# Designing a minibinder against a DUF296 protein

The target is a DUF296 domain-containing protein from Chloroflexota.

Target sequence: MQTIHFKRGQSYLFRLPPGEDLVVGLYRVCREQNIACGAFQVHGAVRNATVGHLDQESGQVQRRVLDGEHDLVQCTGNVSSEGDSFSVHAYAVLSDREGRVTAGKLLEAEVFVAEVFCQELRGRVPVRTQDPETGLSLWPPA

Starting binder: SAEEAREAARLRKELFAQIAKVPNPKERAQLRAISEKYLAKAGGKALRMVKLIRHQHHQFRKGAITVKLFEAVVEDIFRRN

Computed backbone of the complex, before any changes:
Amino acid sequence: MQTIHFKRGQSYLFRLPPGEDLVVGLYRVCREQNIACGAFQVHGAVRNATVGHLDQESGQVQRRVLDGEHDLVQCTGNVSSEGDSFSVHAYAVLSDREGRVTAGKLLEAEVFVAEVFCQELRGRVPVRTQDPETGLSLWPPA
Amino acid sequence: SAEEAREAARLRKELFAQIAKVPNPKERAQLRAISEKYLAKAGGKALRMVKLIRHQHHQFRKGAITVKLFEAVVEDIFRRN
Repeated sequence: MQTIHFKRGQSYLFRLPPGEDLVVGLYRVCREQNIACGAFQVHGAVRNATVGHLDQESGQVQRRVLDGEHDLVQCTGNVSSEGDSFSVHAYAVLSDREGRVTAGKLLEAEVFVAEVFCQELRGRVPVRTQDPETGLSLWPPA
Repeated sequence: SAEEAREAARLRKELFAQIAKVPNPKERAQLRAISEKYLAKAGGKALRMVKLIRHQHHQFRKGAITVKLFEAVVEDIFRRN
């Protein structure tokens, strides 16, 4: 049975350096601070993002490259364990200078500004494993 | 052990065969270079390291991570082990 009750751990507020990849930066800070379980949100602006859309039948993620400058209108996600490492999953809503909106799994983006709030959760860290029904790397359901 | 070294060598060959199938030539070269770098440094932990890299490569092939994240995770795994 998946644990669903957690205590609040440390809260973090930080900015990623410009030029770093957003997803790599989130992973790096979580590892440096040993945030093995938590939720985060990011605001800012990025360049040359790639978003993904899950094909629910195949479990494959279809990629879309978003050239140029985009506002990070919303970016939320979580960190948990997978194998010997942490697994960071982020989803974003991005807008370009024409106001066109694209949303999906955030696979990469070069940071221009990235302000991050992260709330650590303390308890039994959920561990992602390959789910036999979907083929995705998932926690057990509640 | 000698058995672990043989298994690591076998899994290494399988991994690089899978990397060779990556369609984008820039990504293929990057994945090969990253994997070679950290397996060369693995020493007595070669079996553990090749298994971890295989897992990350599988996630890459599903489209779930990029080469940039693949590298960051492989480096982190190496440093912690």

Every structure and binding outcome here is predicted by computation, and none has been measured.

1. What does T66S do in the binder's loop between helices 3 and 4? It is predicted to strengthen binding, and this variant becomes the parent for further edits. Threonine rests against target L107 and E108, whereas serine keeps only E108, and the backbone of binder A64 gains a hydrogen bond to target K105. Removing the branching methyl group may let the loop settle more comfortably.

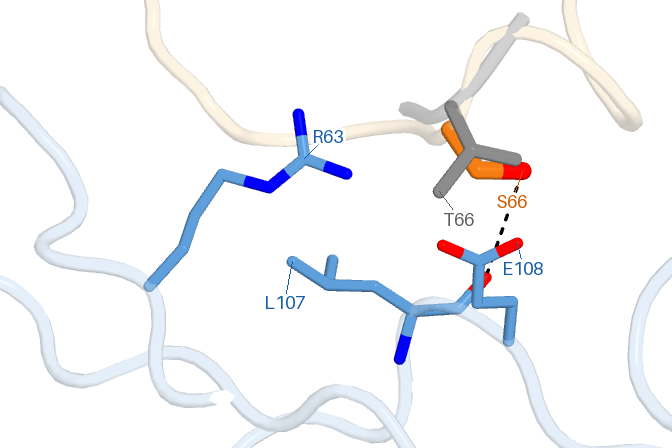
T66S beside target R63, L107 and E108, with the old side chain gray, the new one orange and target residues blue. Each close-up shows one of several predicted models, with close polar atoms joined by dashes; the text goes by what most predictions agree on, which may be fewer bonds.

2. What about K62R in helix 3 with A72V in helix 4? Predicted affinity is about the same, so the parent stays. Arginine keeps the backbone pairing with target V61 and trades a hydrogen bond to G135 for one to G59, but lies near positively charged K105. Valine reaches target Y27 as well as V24, and binder N81 bonds to target D84, all without a net benefit.

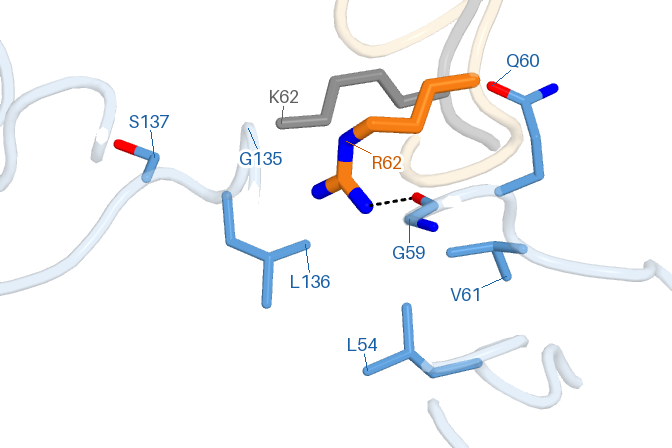
K62R with target G59, Q60, V61 and G135.

3. How do H58F in helix 3 and S66E fare together? The modelled interaction gets weaker. Either residue at 58 only grazes target Q130. Glutamate forms a salt bridge with target R63 but sits near acidic E108, which loses its bridge to binder K68. Binder K62 also loses its bond to target G135. Repulsion at the loop is a plausible cause, though the edits are not separated.

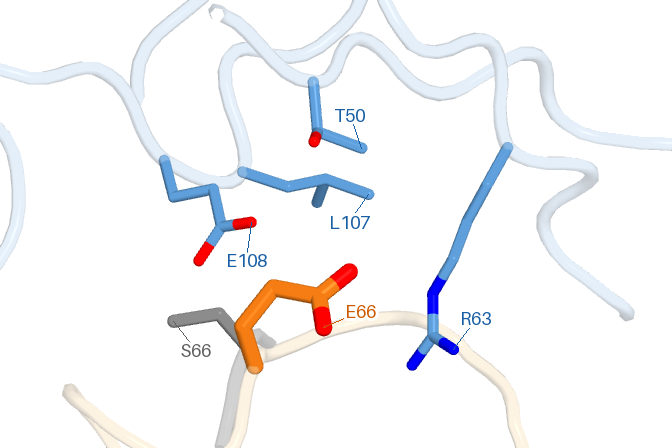
S66E among target T50, R63, L107 and E108.

4. What happens with D76Y in helix 4? Predicted affinity is lower. Aspartate hydrogen-bonds to target Y27 and forms a salt bridge with R31. Tyrosine lies against both and reaches S85 and F86, but makes neither polar link, and binder R80 loses touch with target R31. The wider contact apparently cannot replace well-paired polar groups.

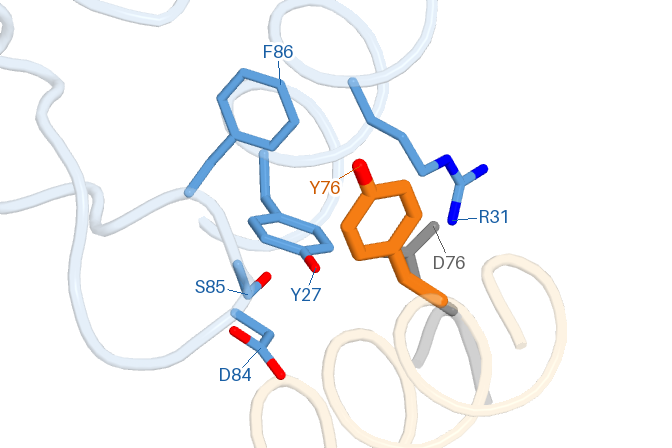
D76Y near target Y27, R31, S85 and F86.

5. Does R80Y, near the end of helix 4, make a difference? The modelled interaction is essentially unchanged. Tyrosine still leans on target R31, shedding both arginine's like-charge encounter there and its hydrogen bond to the target D84 backbone. The two effects may cancel.

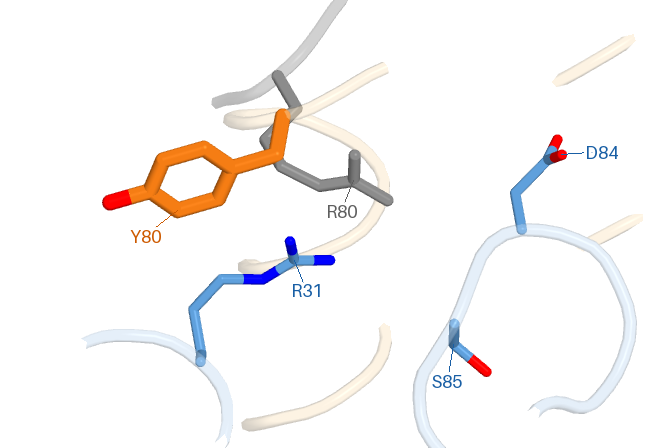
R80Y beside target R31, D84 and S85.

6. How does the loop respond to S66W? Predicted affinity is far lower. Tryptophan adds contact with target R63 and L107 and a hydrogen bond to E108. Elsewhere, however, binder K68 loses its salt bridge to E108, and binder H55 and L69 lose their packing against target E82 and V23, respectively. The rigid bulk probably shifts the binder out of position.

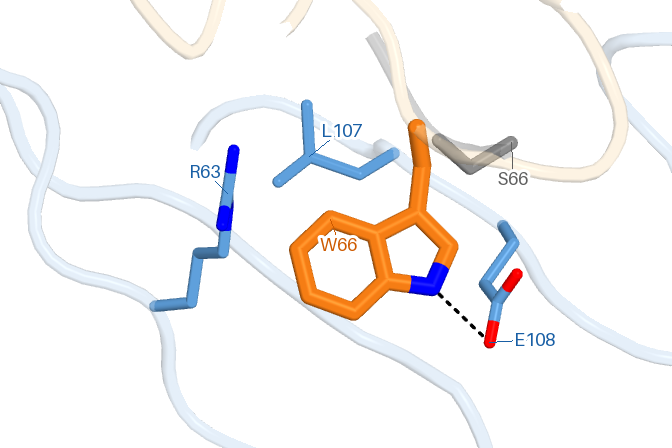
S66W with target R63, L107 and E108.

7. What does R61N do in helix 3? Predicted binding holds steady. Both side chains merely brush target Q60, which suggests that the charge here contributes little.

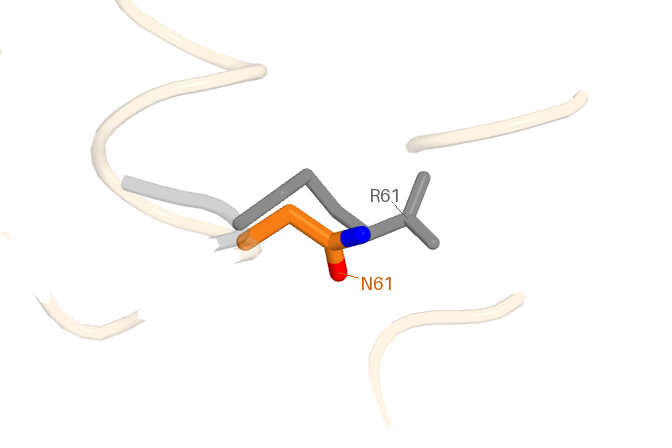
R61N, with no target residue near enough to draw.

8. And if R61N is paired with R80Q? Again, predicted affinity hardly moves. Position 61 remains at the fringe, while glutamine gives up the bond to the target D84 backbone and only skims that residue and R31. Neither binder arginine appears essential.

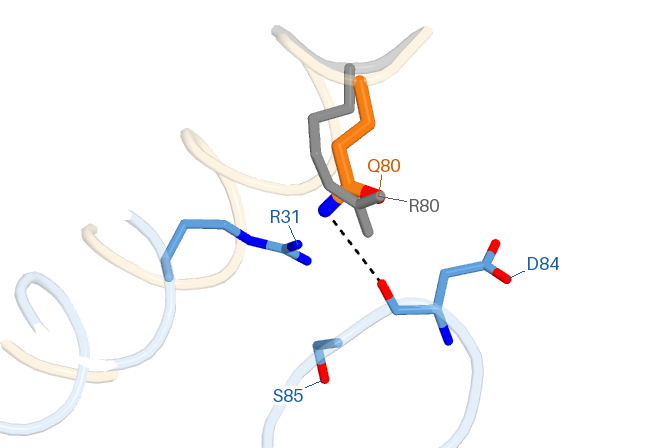
R80Q near target R31, D84 and S85.

9. What comes of E27Q in helix 2 with L69F in helix 4? The modelled interaction is about as strong as the parent's. Position 27 loses only a faint contact with target R63. Phenylalanine keeps leucine's hydrophobic packing against target V23 and Y27, though not V24, so a ring seems to fit. Binder F60 gains a backbone hydrogen bond to target R63, while binder L52 leaves target D84.

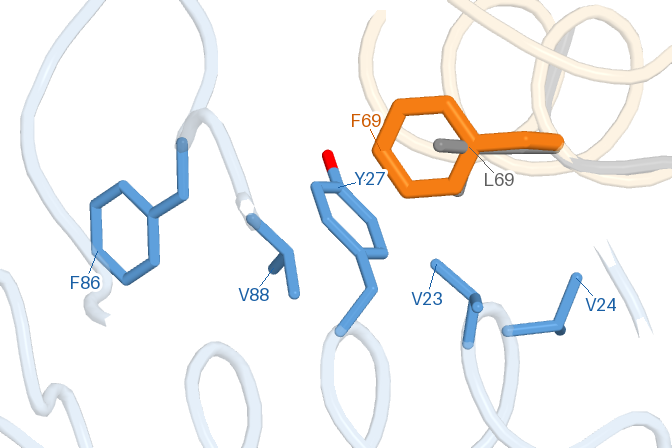
L69F among target V23, V24, Y27, F86 and V88.

10. Where does S66Y lead? It is predicted to weaken binding. Tyrosine touches target R63 as well as E108, and the backbones of binder V67 and K68 now bond to E108. Yet the binder loses the K68 salt bridge, the A64 bond to target K105 and the L69 contact with target V23. As with tryptophan, making room for a ring seems to disturb the neighbours.

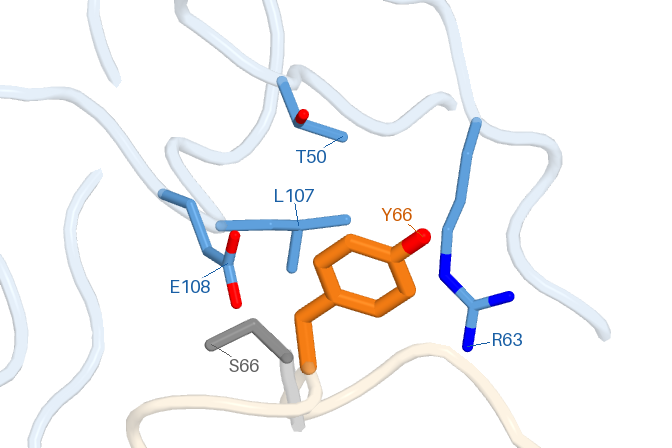
S66Y beside target T50, R63, L107 and E108.

11. What is the effect of K62Y with R80D? Predicted affinity is lower. Tyrosine keeps the backbone pairing with target V61 and lies against Q60 and G135, but loses lysine's hydrogen bond to G135. Aspartate turns a like-charge encounter with target R31 into a salt bridge, while dropping the bond to D84. Binder H58 and F60 also gain contacts, so the contacts do not clearly explain the decline.

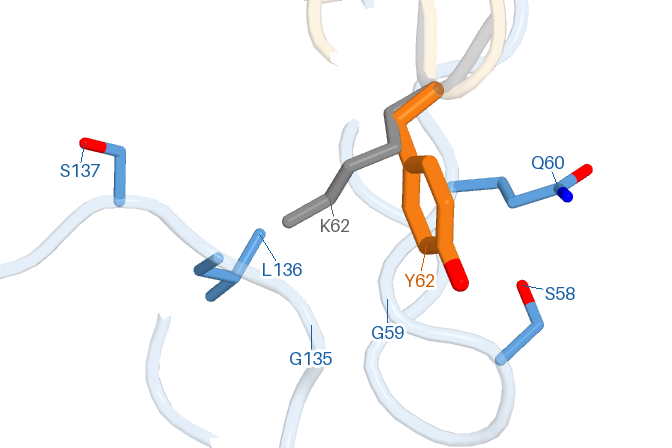
K62Y near target G59, Q60, G135 and L136.

12. What does K68T change, early in helix 4? The modelled interaction gets weaker. Threonine still touches target D21, but offers E108 a hydrogen bond in place of a salt bridge. This lone edit suggests that a long, positive side chain suits these two acidic residues.

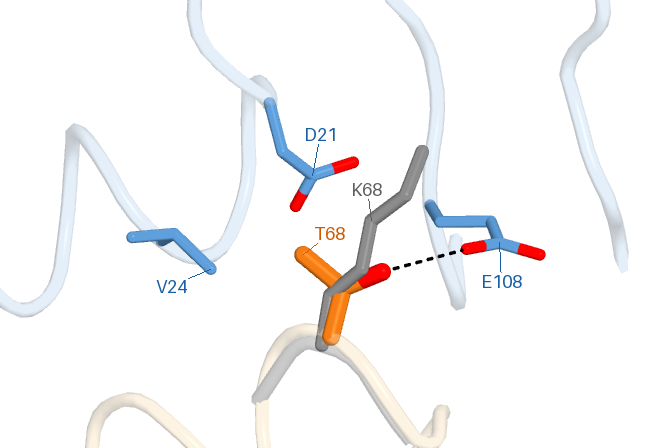
K68T with target D21, V24 and E108.

13. How does S66M combine with K68R? Predicted affinity stays roughly level. Methionine spreads over target T50, R63, L107 and E108, and arginine keeps the D21 contact without the E108 bridge. Binder F60 and I77 gain contacts as L52 and A64 lose them. A flexible chain may fit at 66 more easily than a ring, with the gains perhaps offsetting the losses.

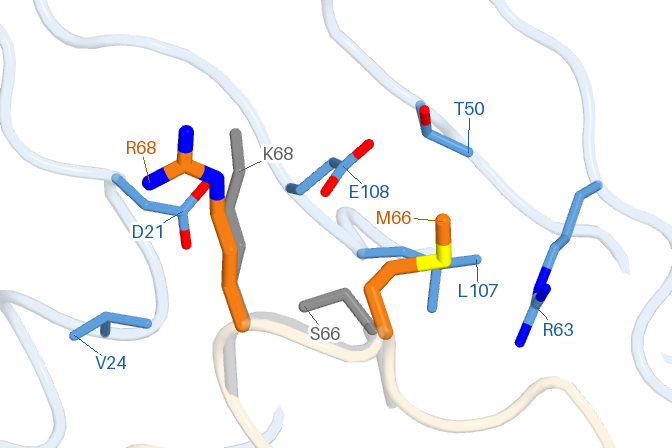
S66M and K68R among target D21, T50, R63, L107 and E108.

14. What about S66R and K68H at the same positions? This pair is predicted to weaken binding. Arginine forms its own salt bridge to target E108 but approaches positively charged R63. Histidine loses lysine's bridge and scarcely reaches target D21 and V24, and binder A64 loses its bond to target K105. Moving the charge into the loop seems a poor trade, although either edit could be responsible.

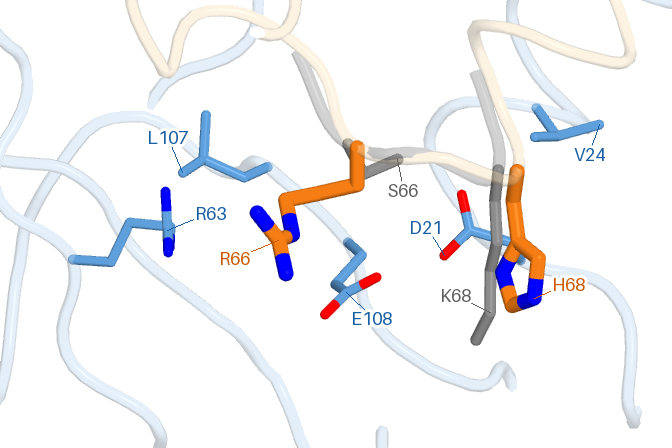
S66R and K68H beside target D21, V24, R63 and E108.

15. How does a variant with R61K and L69D fare? The modelled interaction gets much weaker. Position 61 remains in glancing contact with target Q60, while aspartate all but abandons leucine's packing against target V23, V24 and Y27. Since 61 tolerates asparagine, the likelier cause is placing a short, charged group at a hydrophobic patch.

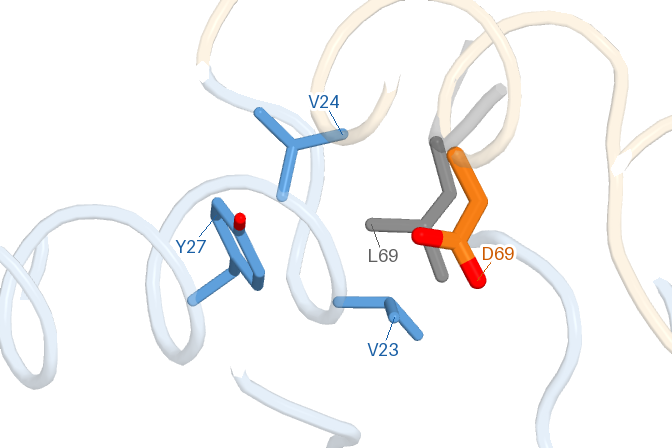
L69D with target V23, V24 and Y27.

16. What follows from K68F with D76Q? Predicted affinity is far lower. Phenylalanine leaves target D21 and touches E108 with no charge to pair. Glutamine stays against target Y27 and R31 without the hydrogen bond or salt bridge, and binder L52 loses contact with target D84. Removing both bridges from helix 4 probably compounds the costs seen when each position is edited alone.

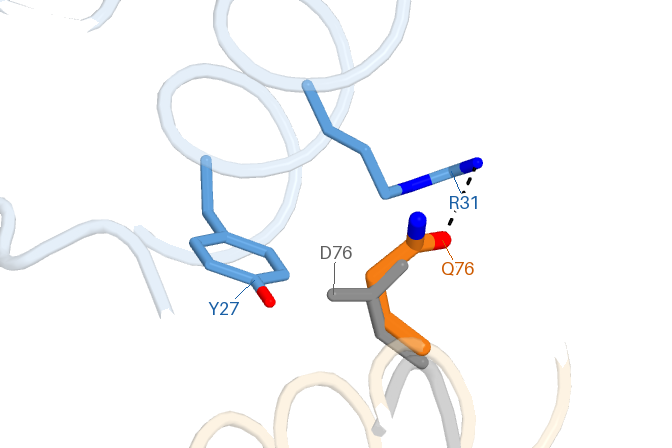
D76Q beside target Y27 and R31.

17. What happens when K62R comes with L69Y? Predicted affinity is higher, and this variant becomes the parent. Arginine again bonds to the target G59 backbone instead of G135 and keeps the V61 pairing, resting against G59, Q60 and L136 despite nearby K105. Tyrosine packs against target V23 and Y27, loses V24, and adds a hydrogen bond to the V88 backbone. Binder F60 gains a backbone bond to target R63. Earlier variants containing K62R or L69F make little difference, so the tyrosine hydroxyl is an appealing explanation, but neither edit is tested alone.

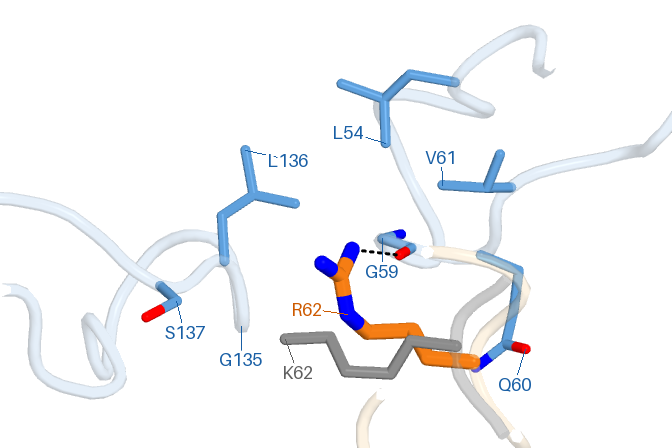
K62R among target G59, Q60, V61, G135 and L136.

The best design overall carries T66S, K62R and L69Y, with a confidently modelled interface and higher predicted affinity than the start.

Final binder: SAEEAREAARLRKELFAQIAKVPNPKERAQLRAISEKYLAKAGGKALRMVKLIRHQHHQFRRGAISVKYFEAVVEDIFRRN

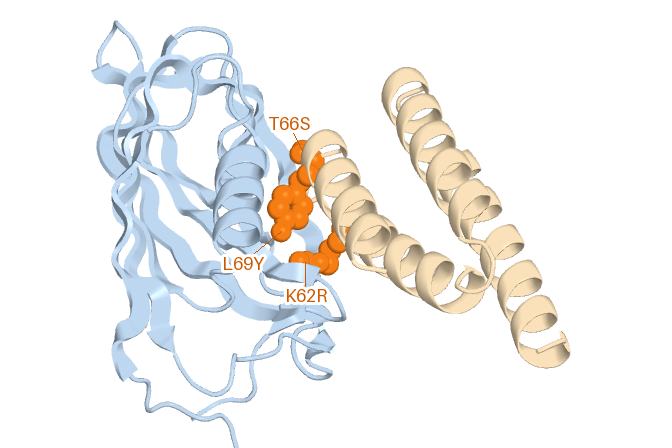
The final complex, with the target pale blue, the binder pale orange and side chains that differ from the start as orange spheres.

The predictions favor a binder whose helix 4 covers the hydrophobic patch of target V23, V24 and Y27 using positions 69, 72 and 73. Position 69 needs a sizeable hydrophobic or aromatic side chain, and tyrosine can also bond to target V88. Complementary charges flank the patch: binder K68 for target D21 and E108, and binder D76 for target R31 and the Y27 hydrogen bond.

Backbone hydrogen bonds from binder 60, 62, 64 and 65 hold the target strands at V61, R63 and K105. In this stretch the predictions favor a long, basic hydrogen-bond donor at 62 and serine at 66, while 61 and, in helix 4, 80 tolerate the neutral replacements tried. They disfavor aromatic rings at 66 and the removal of charge at 68 or 76. Judging from paired edits, a charge at 66 and an acid at 69 are also best avoided.